A nanobody against a gp6-like head-tail connector protein

The target is the phage gp6-like head-tail connector protein from Paraferrimonas haliotis, possibly just one domain of it.

Target sequence: MITIRALQPRLNDLSNAGMQKLMINLETVKKQVHIEDDDTEHDVLLGVYISAAKKHVADYLNRTVYWPEDIKPEESLRPEHWMDANEPCELAGLLVIAHWFANRESVVVGTITSEVPQGFKALLNPYRIINV

The binder is a 124-residue nanobody, numbered sequentially along its chain rather than by an antibody scheme.

Starting sequence: QVQLVESGGGLVQAGGSLRLSCAASGRTFSNYTIGWFRQAPGKEREFVAAIILSIDKTYYADSVKGRFTISRDNAKNTVYLQMNSLKPEDTAVYYCAALGNGLDIDDPEEYDYWGQGTQVTVSS

Computed backbone of the complex, before any changes:
């Protein structure tokens, strides 16, 4: 097997381990926030926002969420109530990233994980695990 | 939290190549920026290269552009630093490090987790 290492997402057929297209990826985020694909000024910030958004989605759901790029442990080792990321997870992530980006002049990096738009909850509520 | 272990260091002649590995433990590997830093005796740690895993983008210090390539293998939860055309001035202890929320990917003070380091020695 000859594997070409690349610095971009690519299709993968390594056994049980995938090169996966990132579900929330920079190209999609730039479209969401209305930035040209070749505008790299905000790449580092958007990378931080993508990571924070994935964490926010999981925290709100009160579940472990596996995104396509994640490596899942054996099913017997996975946390209770785990789930794969689905389209509502992706959309909720994109919504919160767009919200943070629109307010980036007033948002301190340490506080970006505390505020979410209304659509975020509506998208995720059907999948949420609520502690009693 | 994440634990990082470097490997692949050694002695190599100028013009040669080495590949360093940074193996991570933890399910949240894809949420980090992974940076490589190096420290030569009597010098401060300096930025070498980084990959922002959430967007799959790479950055390099000017001194290594064109010679070093950072890459990832998601199946092994590992980041690699391929070092080609090595020079004696590349001699240093190389560290991988993980950055969660910081924005200054070339600032070692921003990185939360560090490996133990691996020695790279380039002989003339």
């Amino acid at each position: 097997m000859i594997t070409i290492r690349a610095l971009q997402p690519r299709l993968n057929d390594l056994s049980n381990a995938g090169m996966q297209k990132l579900m929330i990826n920079l190209e999609t985020v730039k479209k969401q926030v209305h930035i040209e694909d070749d505008d790299t000024e905000h790449d580092v910030l958007l990378g931080v926002y993508i990571s924070a958004a994935k964490k926010h989605v999981a925290d709100y759901l009160n579940r472990t969420v596996y995104w396509p790029e994640d490596i899942k442990p054996e099913e017997s080792l996975r946390p209770e109530h785990w789930m794969d990321a689905n389209e509502p997870c992706e959309l909720a992530g994109l919504l919160v990233i767009a919200h943070w980006f629109a307010n980036r002049e007033s948002v301190v990096v340490g506080t970006i994980t505390s505020e979410v738009p209304q659509g975020f909850k509506a998208l995720l509520n059907p999948y949420r695990i609520i502690n009693v | 939290q994440v634990q990082l272990v470097e490997s692949g260091g050694g002695l190599v002649q100028a013009g040669g190549s080495l590949r360093l590995s940074c193996a991570a433990s933890g399910r949240t590997f894809s949420n980090y920026t992974i940076g490589w830093f190096r420290q030569a005796p009597g010098k401060e740690r300096e930025f070498v290269a980084a990959i922002i895993l959430s967007i799959d983008k790479t950055y390099y210090a000017d001194s290594v552009k064109g010679r070093f390539t950072i890459s990832r293998d998601n199946a092994k939860n590992t980041v690699y630093l391929q070092m080609n055309s090595l020079k004696p001035e590349d001699t240093a202890v190389y560290y991988c490090a993980a950055l969660g929320n910081g924005l200054d990917i070339d600032d070692p003070e921003e990185y939360d987790y560090w490996g133990q380091g691996t020695q790279v020695t380039v002989s003339s």

The site centers on a helical stretch of the target from D43 to K55, together with L26 and loop residues such as D70 and V109. The nanobody begins with CDR1 near the target's S51 and D70, CDR2 near D43 and G47, and CDR3 near V44 and V48. Every structure and binding outcome here is a computed estimate, and none has been measured. Each mutant is compared with the parent sequence, the best design up to that point.

The I105L mutant gives roughly unchanged predicted affinity. In the parent sequence, I105 of CDR3 rests against the target's V44. Leucine is as large and as nonpolar, which may explain the tie, but the mutant cannot be placed reliably on the target, so its contacts are unknown. Isoleucine stays.

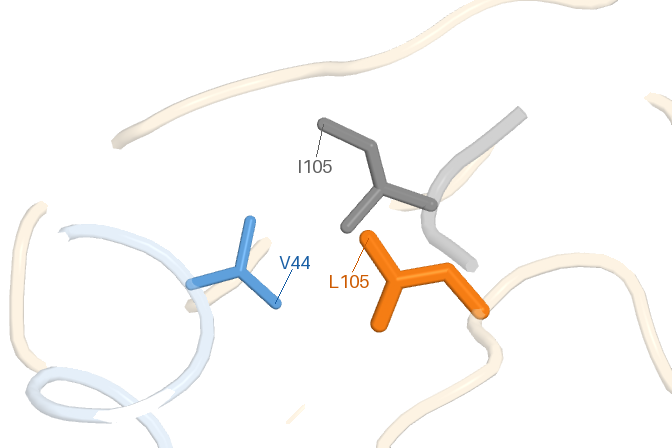
I105L beside the target's V44, with the old side chain in gray, the new one in orange and target residues in blue. Throughout, dashed lines are the polar contacts of just the one model drawn; the text counts only contacts that most of the models share.

Following L103P, predicted binding is reduced. L103 in CDR3 lies against the target's L45, V48 and V109, a hydrophobic patch well suited to leucine. The mutant has no dependable pose, but proline reaches less far and restricts the backbone, and either could spoil that fit.

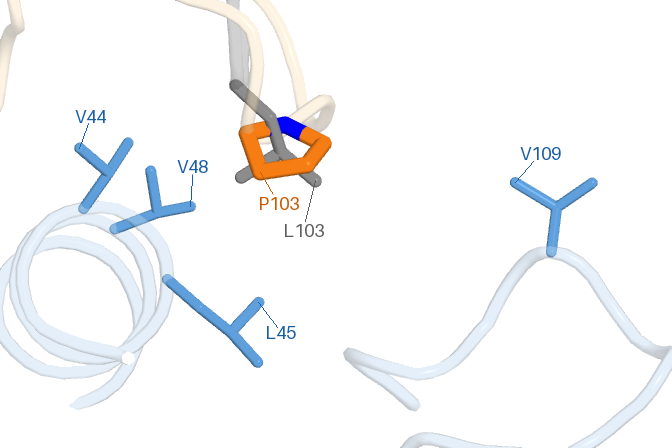
L103P with the target's V44, L45, V48 and V109.

The I55V mutant is thought to bind the target less well. I55 in CDR2 fits against the target's L26, D43 and G47. Glycine has no side chain, so G47 leaves room for a partner to fill. Valine, one carbon shorter than isoleucine, may underfill it, though the mutant's placement is uncertain.

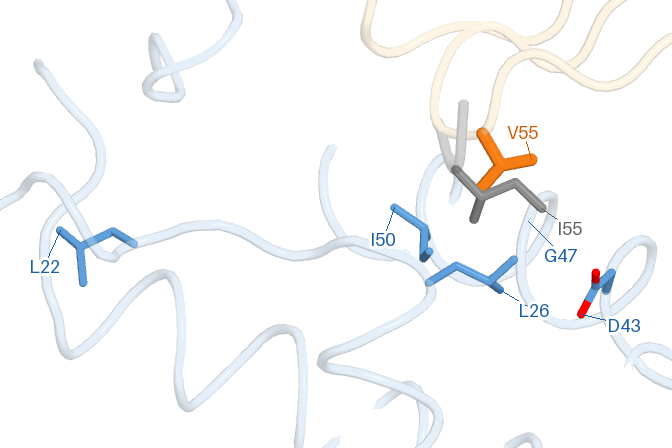
I55V among the target's L22, L26, D43, G47 and I50.

With N101L, modelled affinity is higher than that of the parent sequence. N101 in CDR3 only grazes the target's V48 and V109, and leucine grazes these plus A52. A nonpolar side chain plausibly suits those neighbors better than an amide. However, the pose also shifts and the binder's K57 loses its salt bridge to the target's D43, so the cause is hard to isolate. N101L is carried forward.

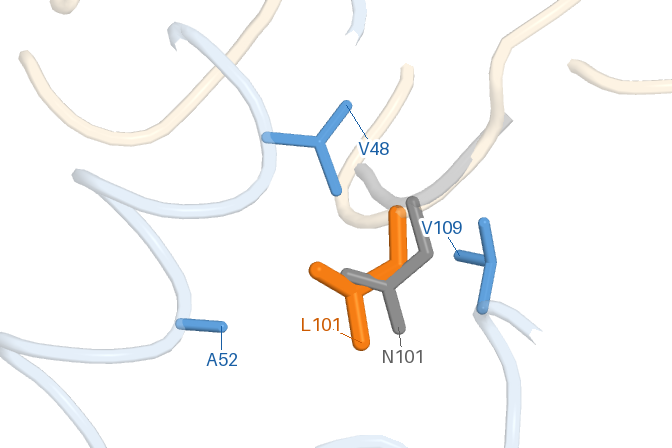
N101L near the target's V48, A52 and V109.

Given I55T, the mutant is expected to fall far short of the new parent sequence. The binder's I55 still sits against the target's L26, D43 and G47. Threonine shortens it and brings a hydroxyl to a largely nonpolar contact, a likely penalty, although no reliable pose is available to confirm it.

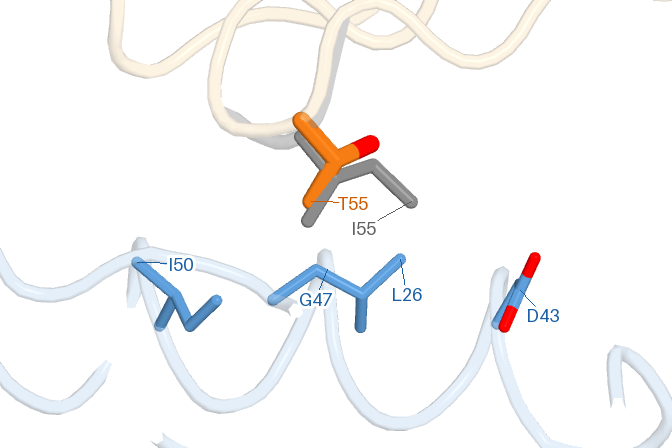
I55T, laid onto the earlier design's pose, with the target's L26, D43, G47 and I50.

I55V, now combined with L101, brings a large loss of predicted affinity and again no trustworthy pose. Valine is nonpolar, so polarity cannot be the whole problem at this binder position. Both replacements are smaller than isoleucine, suggesting that its full length is needed against the target's L26 and G47.

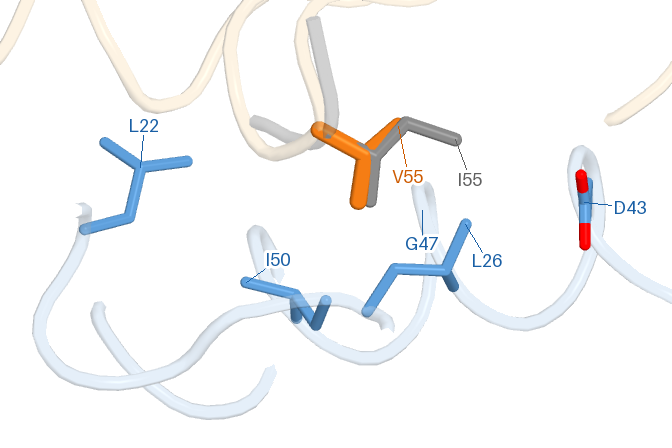
I55V with the target's L22, L26, D43, G47 and I50.

After S54M, computed binding weakens. S54 in CDR2 hydrogen-bonds to the backbone of the target's G47 and leans on I50. Methionine lacks the hydroxyl for that bond and probably needs more room than exists so close to the helix. Where the mutant sits is unresolved.

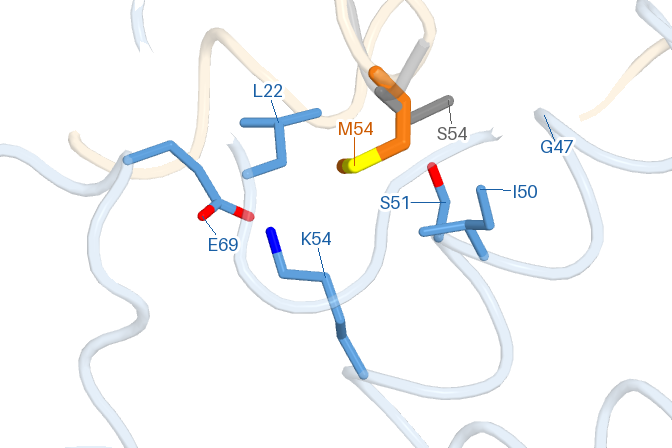
S54M with the target's L22, G47, I50, S51, K54 and E69.

The I105V mutant is predicted to be far less able to bind. In this parent sequence, the binder's I105 only brushes the target's V44, and the mutant has no reliable placement. So light a contact does not explain so large a loss. Since leucine tied earlier, side-chain size may matter, perhaps in supporting CDR3 itself.

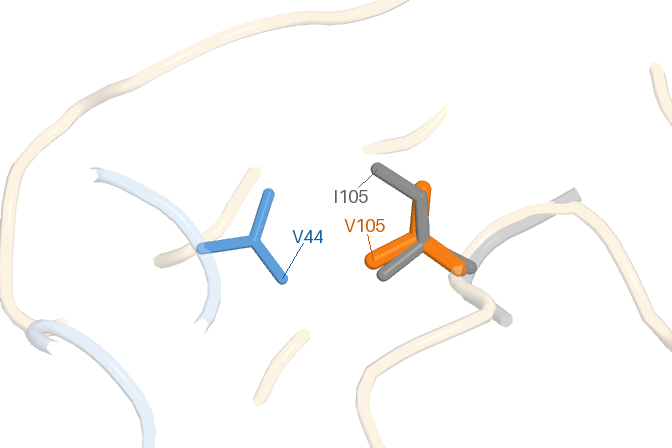
I105V beside the target's V44.

For L103W, modelled affinity is far lower than the parent sequence's. The binder's L103 now nestles among the target's V44, L45, V48 and V109. Tryptophan is hydrophobic too, but its rigid double ring may be too bulky, and no convincing pose emerges. Taken with proline, this suggests that the patch selects for shape.

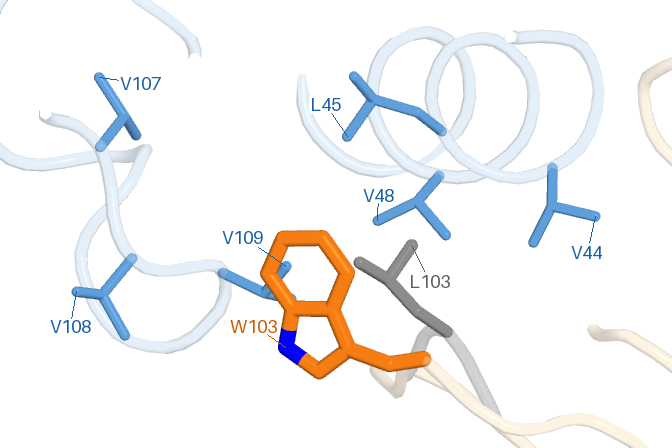
L103W, laid onto the earlier design's pose, with the target's V44, L45, V48 and V107 to V109.

With K57Y, the mutant is expected to trail the parent sequence by a wide margin. K57 in CDR2, having lost its salt bridge, lies against the target's L26. Tyrosine may fit less readily than a flexible lysine, and it removes a positive charge near the target's D43. Without a dependable pose, these explanations cannot be separated.

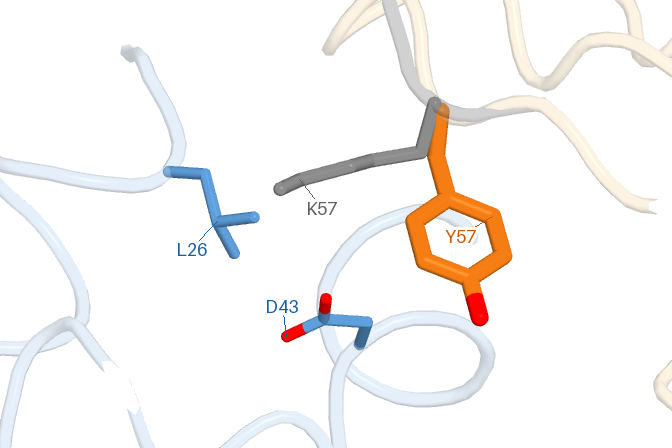
K57Y, laid onto the earlier design's pose, near the target's L26 and D43.

Y59S produces a steep drop in predicted affinity. Y59 in CDR2 makes only glancing contact with the target's D43 and V44, and the serine mutant cannot be positioned with confidence. Those contacts hardly account for the drop. The ring may shield the interface edge or brace neighboring binder residues.

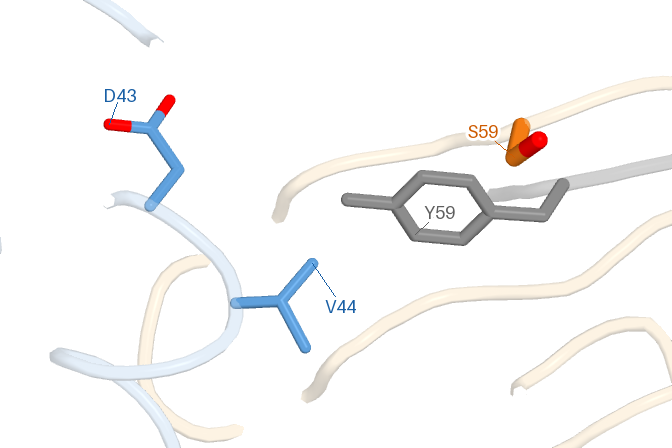
Y59S near the target's D43 and V44.

Following G100Y, predicted binding is greatly enhanced. G100 in CDR3 makes no lasting contact, whereas tyrosine lies against the target's K55. An aromatic ring suits lysine, offering a flat face to its carbon chain and electrons to its charge. The binder also gains packing elsewhere: N31 on the target's S51, framework N77 on I71, and L101 on V48. The whole interface seems to seat more closely, and G100Y joins the parent sequence.

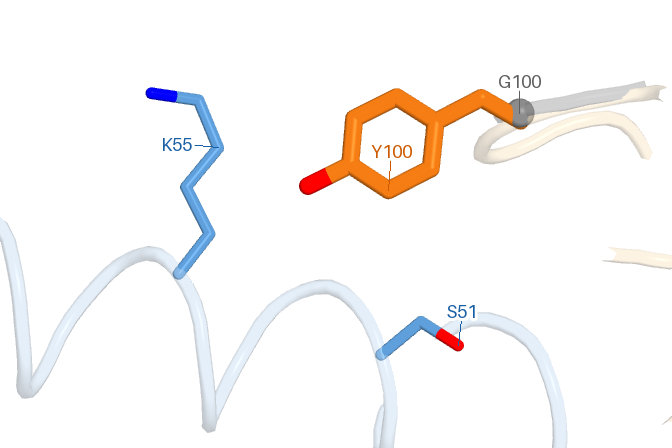
G100Y with the target's S51 and K55.

The G102S mutant is thought to bind about as well as the parent sequence. Glycine and serine at this CDR3 position both just skim the target's V48, while the binder's L101 loses its packing there. A small side chain appears tolerable but adds nothing evident, so glycine stays.

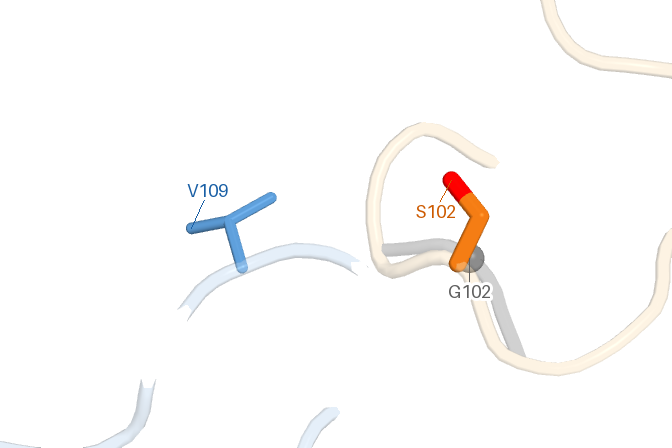
G102S with the target's V109.

For Y100L, computed affinity is much lower than the parent sequence's. Leucine gives up tyrosine's contact with the target's K55 and merely brushes S51. The binder's N77 also comes off the target's I71, and L101 stops packing against V48 and S51. Hydrophobicity alone apparently cannot replace the ring's reach and flat shape.

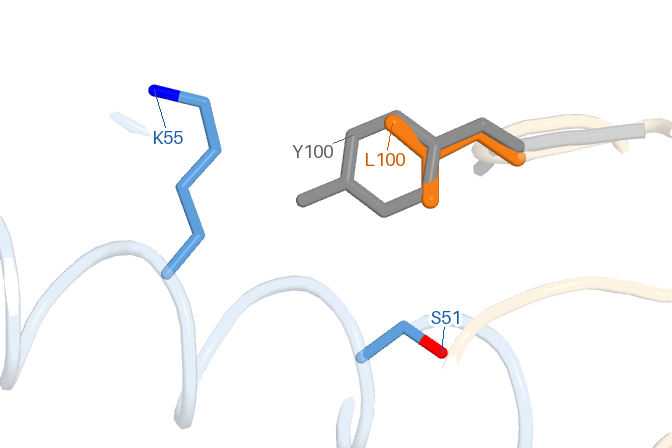
Y100L with the target's S51 and K55.

Given D56E, the mutant is expected to roughly equal the parent sequence. D56 in CDR2 has no persistent contact, while the longer glutamate reaches the target's L22. Meanwhile, the binder's N77 loses its contact with the target's I71. The two changes may offset each other, and aspartate is kept.

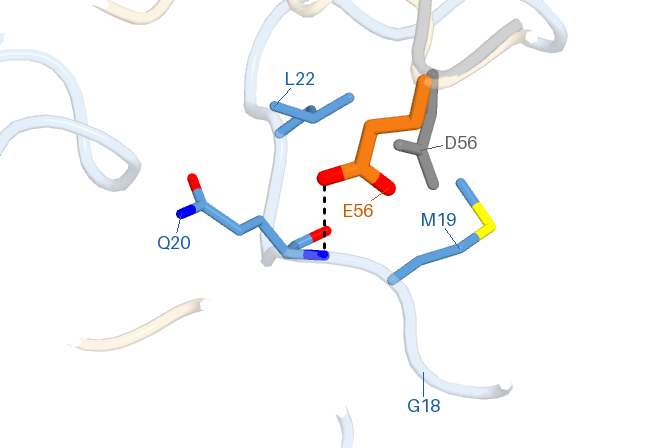
D56E near the target's G18, M19, Q20 and L22.

Y100K causes a large loss of predicted affinity. The new lysine finds no stable contact, and its charge may be repelled by the target's K55. The binder's K57 regains its salt bridge to the target's D43 and L101 picks up V109, but L101 loses S51 and A52, and N77 loses I71. As with leucine, removing the ring seems to loosen contacts beyond its own.

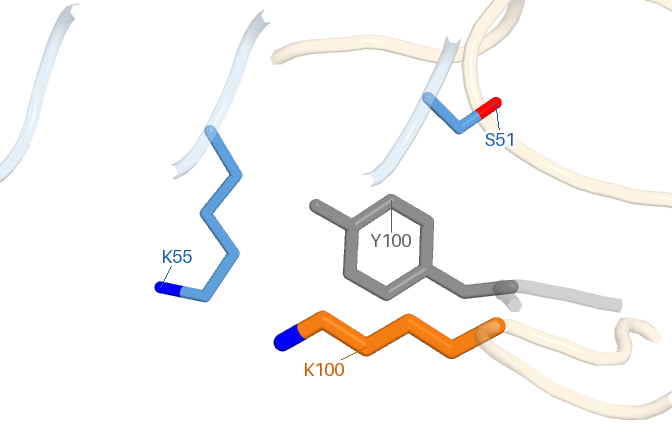
Y100K with the target's S51 and K55.

After T28G, modelled binding is stronger. Position 28 in CDR1 only grazes the target's D70, whether threonine or glycine, so the contacts do not explain the gain. Glycine's backbone freedom might let the loop settle more comfortably. T28G is carried forward.

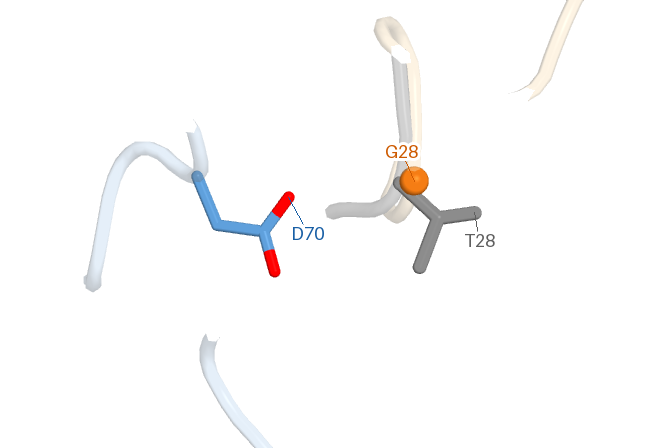
T28G beside the target's D70.

The S54M mutant of this parent sequence is thought to be far less able to bind, and again its pose is uncertain. The binder's serine still bonds to the backbone of the target's G47 and touches I50. A loss in both backgrounds supports the inference that this spot favors a small hydrogen-bond donor.

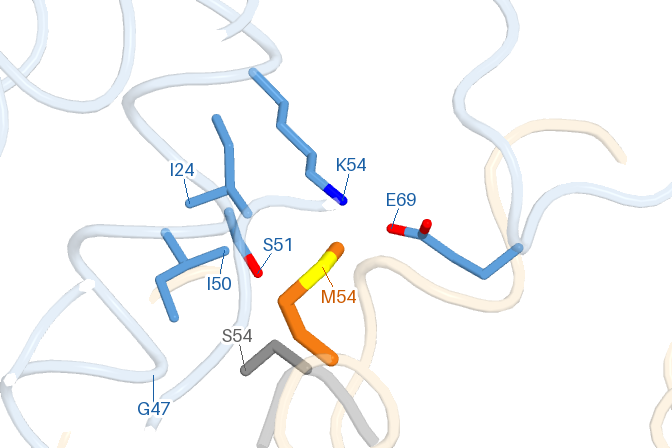
S54M with the target's I24, G47, I50, S51, K54 and E69.

The best design overall is T28G/G100Y/N101L. It is predicted to bind far better than the starting nanobody, and its interface is modelled with confidence.

Final sequence: QVQLVESGGGLVQAGGSLRLSCAASGRGFSNYTIGWFRQAPGKEREFVAAIILSIDKTYYADSVKGRFTISRDNAKNTVYLQMNSLKPEDTAVYYCAALYLGLDIDDPEEYDYWGQGTQVTVSS

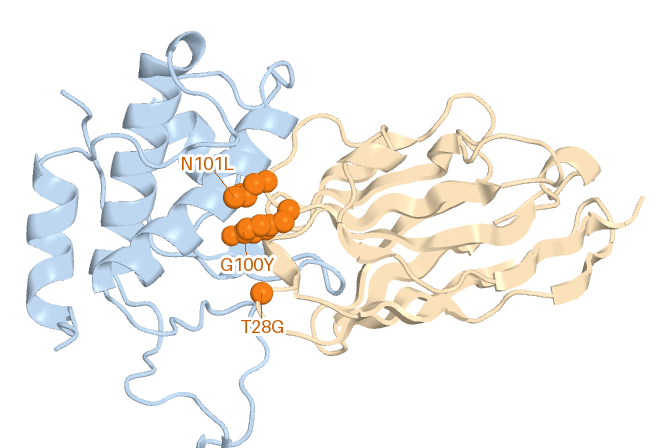
The final complex, with the target in pale blue, the binder in pale orange and the side chains that differ from the start as orange spheres.

Against this target, the predictions favor well-fitted nonpolar side chains along the helix. In CDR3, that means L103 on the target's V44, L45, V48 and V109, and L101 on V48, S51 and A52, with the aromatic Y100 against K55 and isoleucine, or possibly leucine, at binder position 105. In CDR2, they favor the full length of I55 against the target's L26, D43 and G47, a small S54 bonded to the G47 backbone, K57 beside L26, and Y59 on V44. Glycine is preferred to threonine at binder position 28. The binder's R27, S30, N31, I52 and N77 also contact the target in the final model, but no mutant tests them.

The predictions argue against shrinking the binder's I55, Y59 or I105, placing methionine at 54 or tyrosine at 57, putting proline or tryptophan at 103, and trading the ring at 100 for leucine or lysine. The salt bridge to the target's D43 appears dispensable, and the conservative changes at binder positions 56 and 102 make little predicted difference.